# Antibody mutations against a mycobacterial alanine and proline rich membrane protein

The target is the alanine and proline rich membrane protein from Mycobacteriaceae.

Target sequence: MIAIAVAIGAWFRPAPKAEAPAAKTYSEQEVADAKKAVCDAYQRVDRALTATTSKGGGGQTNDDVLIGINVRLALTESAQYLRTRLAEQPATPLDLAEIVARASNAYQDLAIAQLGEAPQSELDEIVRTGDPSTSELKQACQ

Starting antibody Fv, numbered sequentially along each chain: VH: EVQLQQSGPELVKPGASVKMSCKASGYNNIFISFNWVKQSHGKSLEWIGRISPYYGTIFYNQKFKGKATLTVDKSSRTAHMELRSLTSADSALYFCVREISNLGPYEAYWGQGTTVTVSS VL: DILLTQSPAILSVSPGERVSFSCRASQSISKFLHWYQQRTNGSPRLVIKYVKLLESGIPSRFSGSGSGTDFTLSINSVESEDIADYYCQQDYSSSYTFGGGTKLEIK

The two are predicted to dock like this:
């Protein structure tokens, strides 16, 4: 019960209060390794999101529904995956950690709003607010 | 390898309507939206509107409400813009812009443009 | 509508010089500002997105800065292929607007 409750609680709560420490106590190599690990995780997220959004069929309505379901799954998993991988890398530069956190929040915000059938104006606002962060993350991990 | 193919030039009389097309090929992202932009003789750019097929939403610049009508044919992945009640002021180059804004990398790619010439 | 004012209308520089393009918004647009390049007889293409993020395939001599209401596009060593019109565009509001453009000429 306790182990299950802890795992479920992580899904319903924001990121842990204790942020990963800034890199000020870490060597250059430790910082570089942390950045590489976080960006490798981002590359997996980027591939997953690209693959799920690029599977447009011949315009069939059922295909669009299934693609939409997969996109929401991919957004939810991407948010959690990045948070988990960031938490494992305390030497991550503060700037990168902040970008990852904001991108993760945007993925989750969009997924939950879509599941809740939010009006288009709300969805547009979430995407518009989050696109700078997700674009910045891609550039930081080039 | 994304391609935007806009329909060819139009020479039309005042008062008529024109319908131009923009077909996206080579890339199938469900969050593609099509924007239309007018470029006037003096090089100014004016956004006309955006249509988002997946969300089923259309946004218009208020200046172009009643002038422009945006539609999309999802089966052929072709966006259309119809301009009605044409005057010489509508003579311009009209761009179709494919925009992807879905928490992936932001992308905006412009077609070659469709020239509309309104002459008496 | 959010007005974007670009200045100057024309920039004339020698090859290799640094050049800066100015765009001013009539209200704060945070970082929702993009820069486009349009060569003669060409379509606009995205150069910088969200103020400072370089678009793929654009040379690193291009950069962007600013926030709020004042934004700058810079080319640190101008080349002949950079001859073009440059436009800023905002998507802070659902009603997109463009600046009036700045023409870059090489002396």
């Amino acid at each position: 019960m306790i182990a299950i409750a802890v795992a479920i609680g992580a899904w319903f709560r924001p990121a842990p209060k204790a942020e990963a420490p800034a890199a000020k106590t870490y060597s250059e190599q430790e910082v570089a390794d942390a950045k590489k690990a976080v960006c490798d995780a981002y590359q997996r997220v980027d591939r997953a999101l690209t693959a799920t959004t690029s599977k447009g069929g011949g315009g069939q309505t059922n295909d669009d529904v299934l693609i939409g379901i997969n996109v929401r799954l991919a957004l939810t998993e991407s948010a959690q995956y990045l948070r988990t991988r960031l938490a494992e890398q305390p030497a991550t530069p503060l700037d990168l950690a902040e970008i990852v956190a904001r991108a993760s929040n945007a993925y989750q915000d969009l997924a939950i709003a879509q599941l809740g059938e939010a009006p288009q104006s709300e969805l547009d606002e979430i995407v518009r607010t989050g696109d700078p962060s997700t674009s910045e993350l891609k550039q930081a991990c080039q | 390898e994304v391609q935007l193919q806009q329909s060819g030039p139009e020479l039309v009389k005042p008062g008529a309507s024109v319908k131009m097309s923009c077909k996206a090929s080579g890339y199938n992202n469900i969050f593609i939206s099509f924007n239309w932009v007018k470029q006037s003789h003096g090089k100014s750019l004016e956004w006309i509107g955006r249509i988002s097929p997946y969300y089923g939403t259309i946004f218009y610049n208020q200046k172009f409400k009643g002038k422009a009508t945006l539609t999309v044919d999802k089966s052929s992945r072709t966006a259309h813009m119809e301009l009605r009640s044409l005057t010489s002021a509508d003579s311009a180059l009209y761009f179709c812009v494919r925009e992807i804004s879905n928490l992936g990398p932001y992308e905006a790619y412009w077609g070659q443009g469709t020239t509309v010439t309104v002459s008496s | 509508d959010i007005l974007l004012t670009q200045s100057p209308a024309i920039l004339s520089v020698s090859p290799g010089e640094r050049v800066s393009f100015s765009c001013r918004a009539s209200q704060s647009i945070s970082k929702f500002l993009h820069w486009y390049q349009q060569r003669t007889n060409g379509s606009p293409r995205l150069v910088i997105k969200y103020v400072k993020l370089l678009e793929s395939g654009i040379p690193s001599r291009f950069s962007g800065s600013g926030s709020g209401t004042d934004f700058t596009l810079s080319i640190n060593s101008v080349e002949s292929e950079d001859i073009a019109d440059y436009y800023c565009q905002q998507d802070y509001s659902s009603s997109y607007t463009f600046g009036g453009g700045t023409k870059l000429e090489i002396k």

All structures and outcomes here are computational predictions, and none has been measured in a laboratory.

## Design 1

Heavy Y106D with light Y92L/S93R is predicted to be harmless, though no gain. In CDR-H3, heavy position 106 loses its backbone hydrogen bond to target Ser135, and nearby bonds to target Asp131 also go. In CDR-L3, light Leu92 gains a backbone bond to target Arg128, which light Arg93 only grazes. Gains and losses may cancel, and the starting antibody remains the baseline.

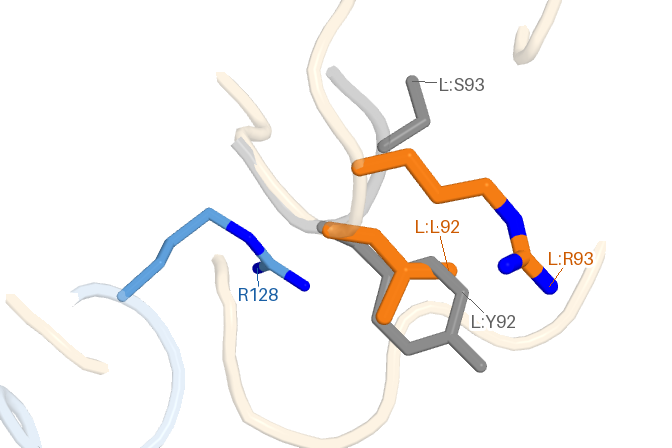
Light Y92L/S93R beside target Arg128, with old side chains gray, new ones orange and target residues blue. These views use one predicted model apiece and draw its polar contacts as dashes; some don't hold up in repeat predictions, and the text doesn't count them.

## Design 2

Heavy P105T with light F32D/L53F is predicted to be very harmful and is dropped. In the baseline, heavy Pro105 rests on target Lys138, light Phe32 on target Arg128 and Pro132, and light Leu53 on target Ser135, Glu136 and Gln139. The mutant cannot be placed reliably on the target, so no single mutation can be blamed.

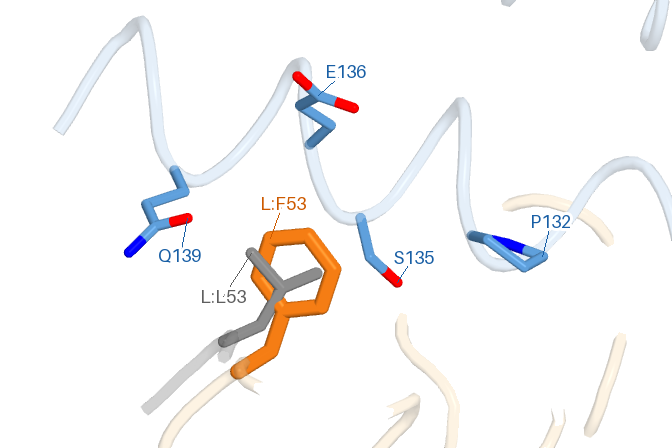
Light L53F with target Pro132, Ser135, Glu136 and Gln139.

## Design 3

Light S94E, in CDR-L3, is predicted to be helpful and becomes the baseline. Neither serine nor glutamate holds a steady contact with the target, so contacts do not explain the gain. Attraction to the nearby positive charge of target Arg128 is one possibility.

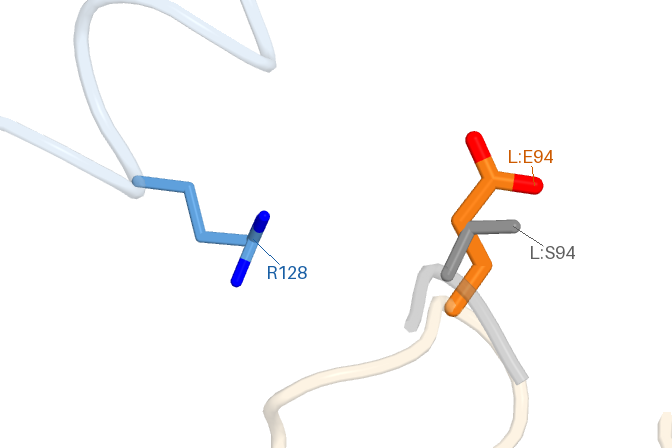
Light S94E and target Arg128.

## Design 4

The CDR-H1 mutation heavy F31L is predicted to be severely harmful and is discarded. Heavy Phe31 lies against target Thr53 and Val71, whereas the leucine variant has no dependable binding geometry. Leucine is also hydrophobic, which suggests that this spot needs the ring's reach or flat shape.

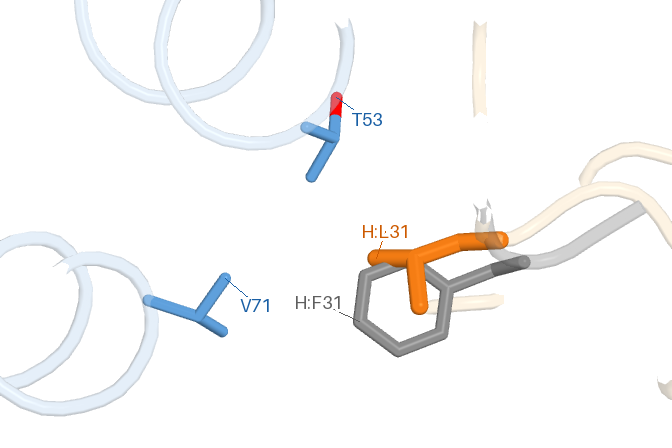
Heavy F31L with target Thr53 and Val71.

## Design 5

Together, heavy N29G/T57R and light L54D are predicted to be harmful, leaving the baseline unchanged. Glycine removes the hydrogen bond from heavy Asn29 to target Thr53, and neighboring heavy Ile30 stops packing there. Heavy Arg57 adds a salt bridge to target Asp124, while light Asp54 keeps the backbone bond to target Gln139. Loosening around target Thr53 may outweigh the new charge pair.

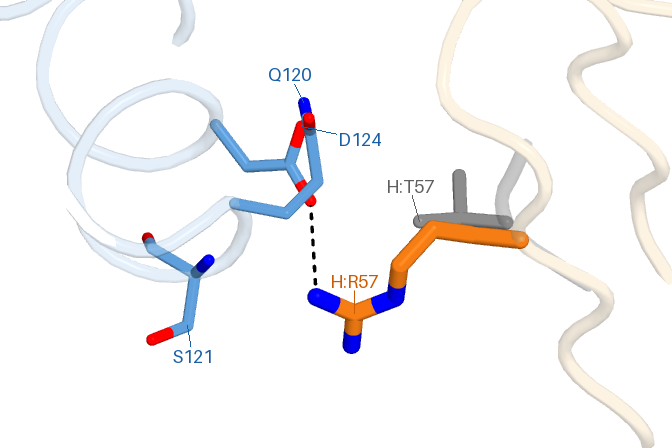
Heavy T57R with target Gln120, Ser121 and Asp124.

## Design 6

Light F32N/Y92K is predicted to be very helpful and is carried forward. In CDR-L1, light Phe32 packed against target Arg128 and Pro132; asparagine instead hydrogen-bonds to that arginine's backbone. Light position 92 keeps its own backbone bond to the arginine, and light Lys52 gains a salt bridge to target Glu136. A small polar group may suit this spot better than a ring, although neither mutation is isolated.

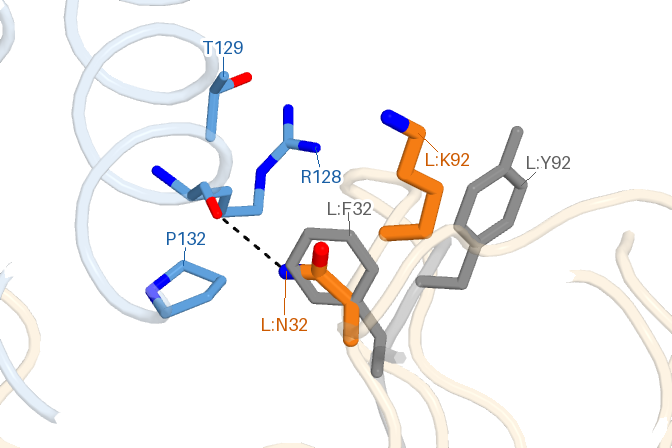
Light F32N/Y92K with target Arg128, Thr129 and Pro132.

## Design 7

Heavy N102F, in CDR-H3, is predicted to be harmless but neutral, and is not retained. The asparagine hardly meets the target, while the ring settles against target Thr53, Val71 and Leu110. Elsewhere, heavy Tyr55 leaves target Leu123 and light Leu54 loses its bond to target Gln139, possibly offsetting the added hydrophobic contact.

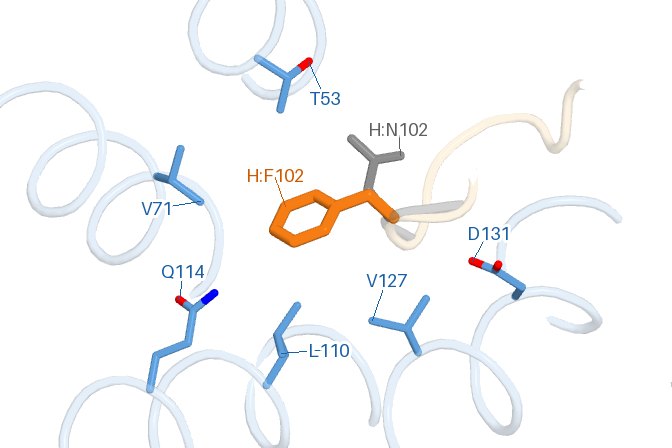
Heavy N102F with target Thr53, Val71, Leu110, Gln114, Val127 and Asp131.

## Design 8

Pairing heavy T57Y with light Y50W is predicted to be harmful, so the baseline stands. Heavy Tyr57 touches target Gln120 much as threonine did. In CDR-L2, light Trp50 preserves the packing on target Asp131, Pro132 and Ser135, but its hydrogen bond goes to the serine instead of the aspartate. Losing tyrosine's hydroxyl bond may matter, as may the extra bulk at either site.

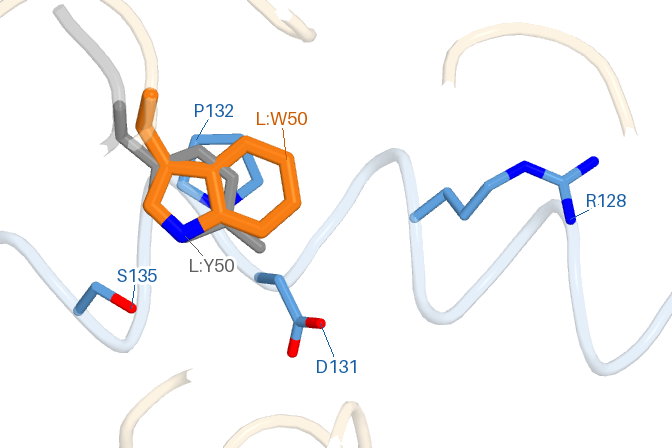
Light Y50W with target Arg128, Asp131, Pro132 and Ser135.

## Design 9

Heavy S101L/P105F is predicted to be helpful and forms the new baseline. Heavy Leu101 gives up serine's hydrogen bond to target Asp131 and lies against target Val127 and Arg128. Heavy Phe105 reaches target Leu49 and Thr50, whereas proline touched target Lys138. Covering more nonpolar helix surface with CDR-H3 seems to repay the lost bonds, which include those from the heavy Leu103 backbone. The two mutations share the credit.

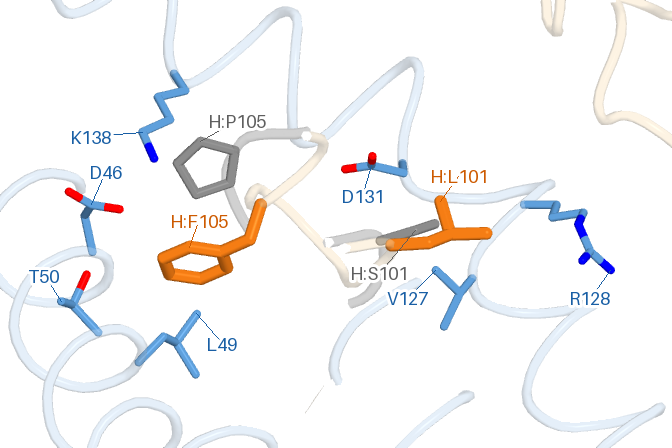
Heavy S101L/P105F with target Asp46, Leu49, Thr50, Val127, Arg128, Asp131 and Lys138.

## Design 10

Light K92I is predicted to be harmless, with no benefit, and lysine stays. Both side chains only skim the target near its Arg128, and small contact gains elsewhere accompany lost bonds to target Gln120. The lysine's charge therefore appears dispensable, hinting that the gain in design 6 came from light Asn32 or from removing light Tyr92.

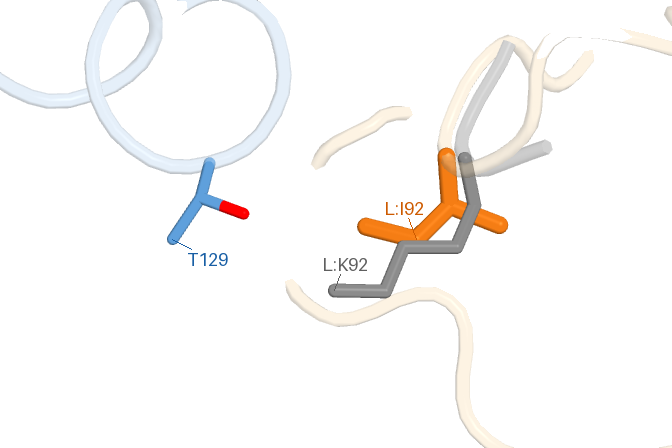
Light K92I and target Thr129.

## Design 11

For light Y50E/L54I, the effect is predicted to be strongly harmful, and the pair is set aside. Light Glu50 bonds to target Ser135, but loses tyrosine's bond to target Asp131 and its packing on target Pro132. It also places a negative charge beside that aspartate. Light position 54 gives up only a faint contact with target Gln139, so repulsion and loss of the ring are the likelier causes.

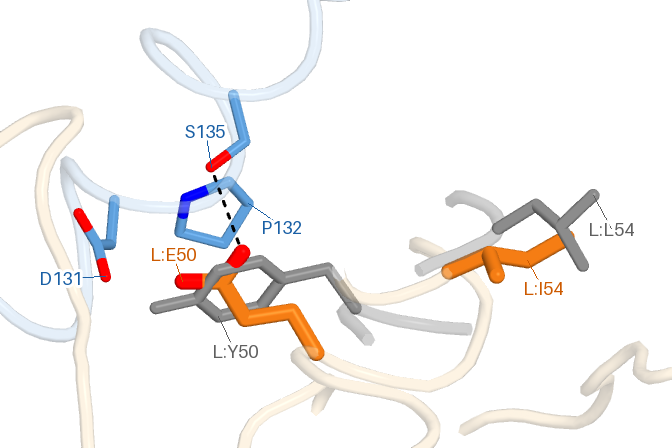
Light Y50E/L54I with target Asp131, Pro132 and Ser135.

## Design 12

Heavy T57S/N102F with light Y96P is predicted to be helpful and is adopted. Heavy Ser57 keeps the hydrogen bond to target Gln120 with less bulk, while light Pro96 surrenders tyrosine's bond to target Arg128. Heavy Phe102 makes the contacts seen in design 7 and also reaches target Leu49 and Leu75. Since N102F alone was neutral there, any benefit from it may depend on the remodeled CDR-H3 or the accompanying mutations.

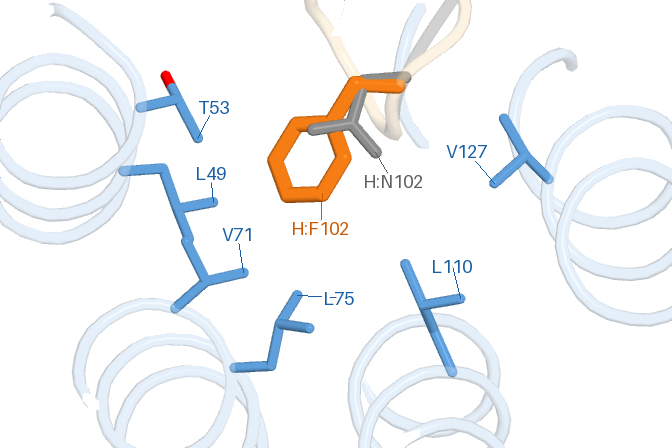
Heavy N102F with target Leu49, Thr53, Val71, Leu75, Leu110 and Val127.

## Design 13

The combination of heavy Y54F and light S95P is predicted to be harmless without improving on the baseline, and is not kept. In CDR-H2, heavy Phe54 rests on target Asp64 and Ile67, where tyrosine made only glancing contact. Light position 95 has no steady contact before or after. Salt bridges appear from heavy Arg50 to target Asp124 and from light Asp91 to target Arg128, yet the additions bring no clear gain.

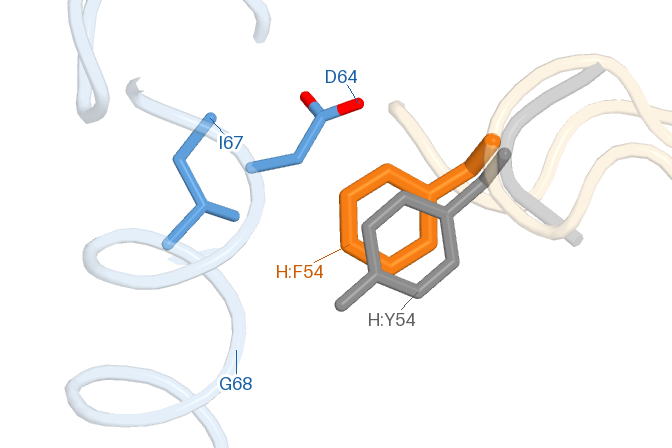
Heavy Y54F with target Asp64, Ile67 and Gly68.

## Design 14

Heavy F31L with light N32R is predicted to be highly harmful and is rejected. Heavy Leu31 still touches target Thr53 but no longer reaches target Val71, and heavy Asn29 loses its hydrogen bond. Light Arg32 keeps the bond to the backbone of target Arg128 while bringing like charges together. Design 4 suggests that F31L could account for the drop alone, so the arginine's share is uncertain.

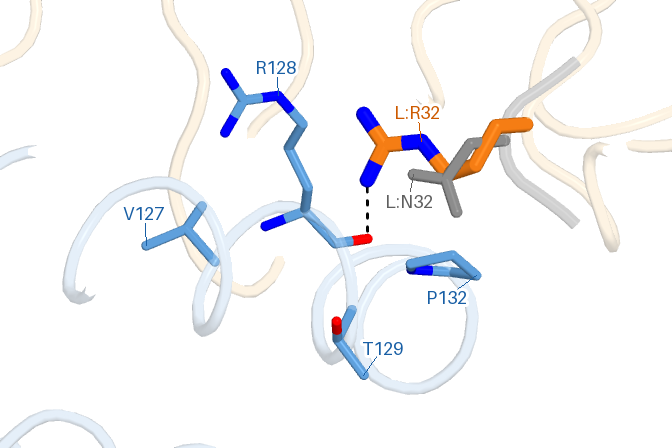
Light N32R with target Val127, Arg128, Thr129 and Pro132.

## Final design

The best overall is design 12, carrying heavy T57S/S101L/N102F/P105F and light F32N/Y92K/S94E/Y96P. It is predicted to be far better than the starting antibody, with a confidently modeled interface.

Final sequence: VH: EVQLQQSGPELVKPGASVKMSCKASGYNNIFISFNWVKQSHGKSLEWIGRISPYYGSIFYNQKFKGKATLTVDKSSRTAHMELRSLTSADSALYFCVREILFLGFYEAYWGQGTTVTVSS VL: DILLTQSPAILSVSPGERVSFSCRASQSISKNLHWYQQRTNGSPRLVIKYVKLLESGIPSRFSGSGSGTDFTLSINSVESEDIADYYCQQDKSESPTFGGGTKLEIK

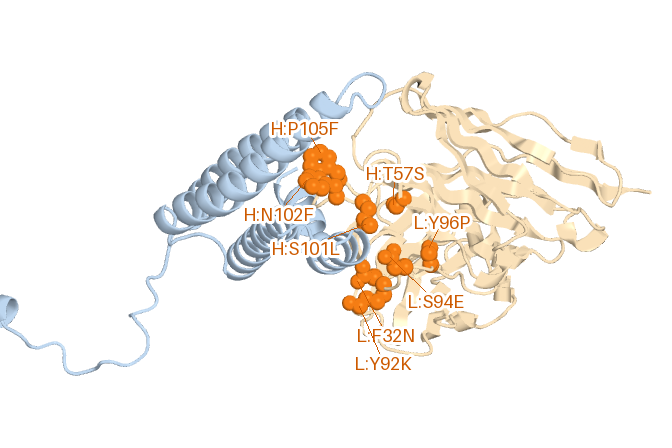
The final complex, with the target pale blue, the antibody pale orange and side chains that differ from the start as orange spheres.

## What the target wants from a binder

The predictions favor large hydrophobic side chains across heavy positions 101 to 105. Heavy Leu101, Phe102, Leu103 and Phe105 together cover helical surface including target Leu49, Val71, Leu75, Leu110 and Val127, while heavy Gly104 supplies backbone hydrogen bonds. Beside them, heavy position 31 prefers phenylalanine, with heavy Asn29 and Ile30 holding target Thr53.

Around this core, the favored contacts are largely polar. Light Tyr50 combines ring packing with a bond to target Asp131, light Asn32 bonds to the backbone of target Arg128, and light Glu94 forms a salt bridge with that arginine in the final model. A small hydroxyl residue at heavy position 57 suits target Gln120, and light position 92 accepts either lysine or isoleucine.

The clearest mutation to avoid is heavy F31L. Evidence from combined mutations also argues against replacing light Tyr50, especially with an acid, and more tentatively against glycine at heavy 29, bulk at heavy 57 and charge at light 32. Added contacts or salt bridges do not by themselves ensure better predicted binding.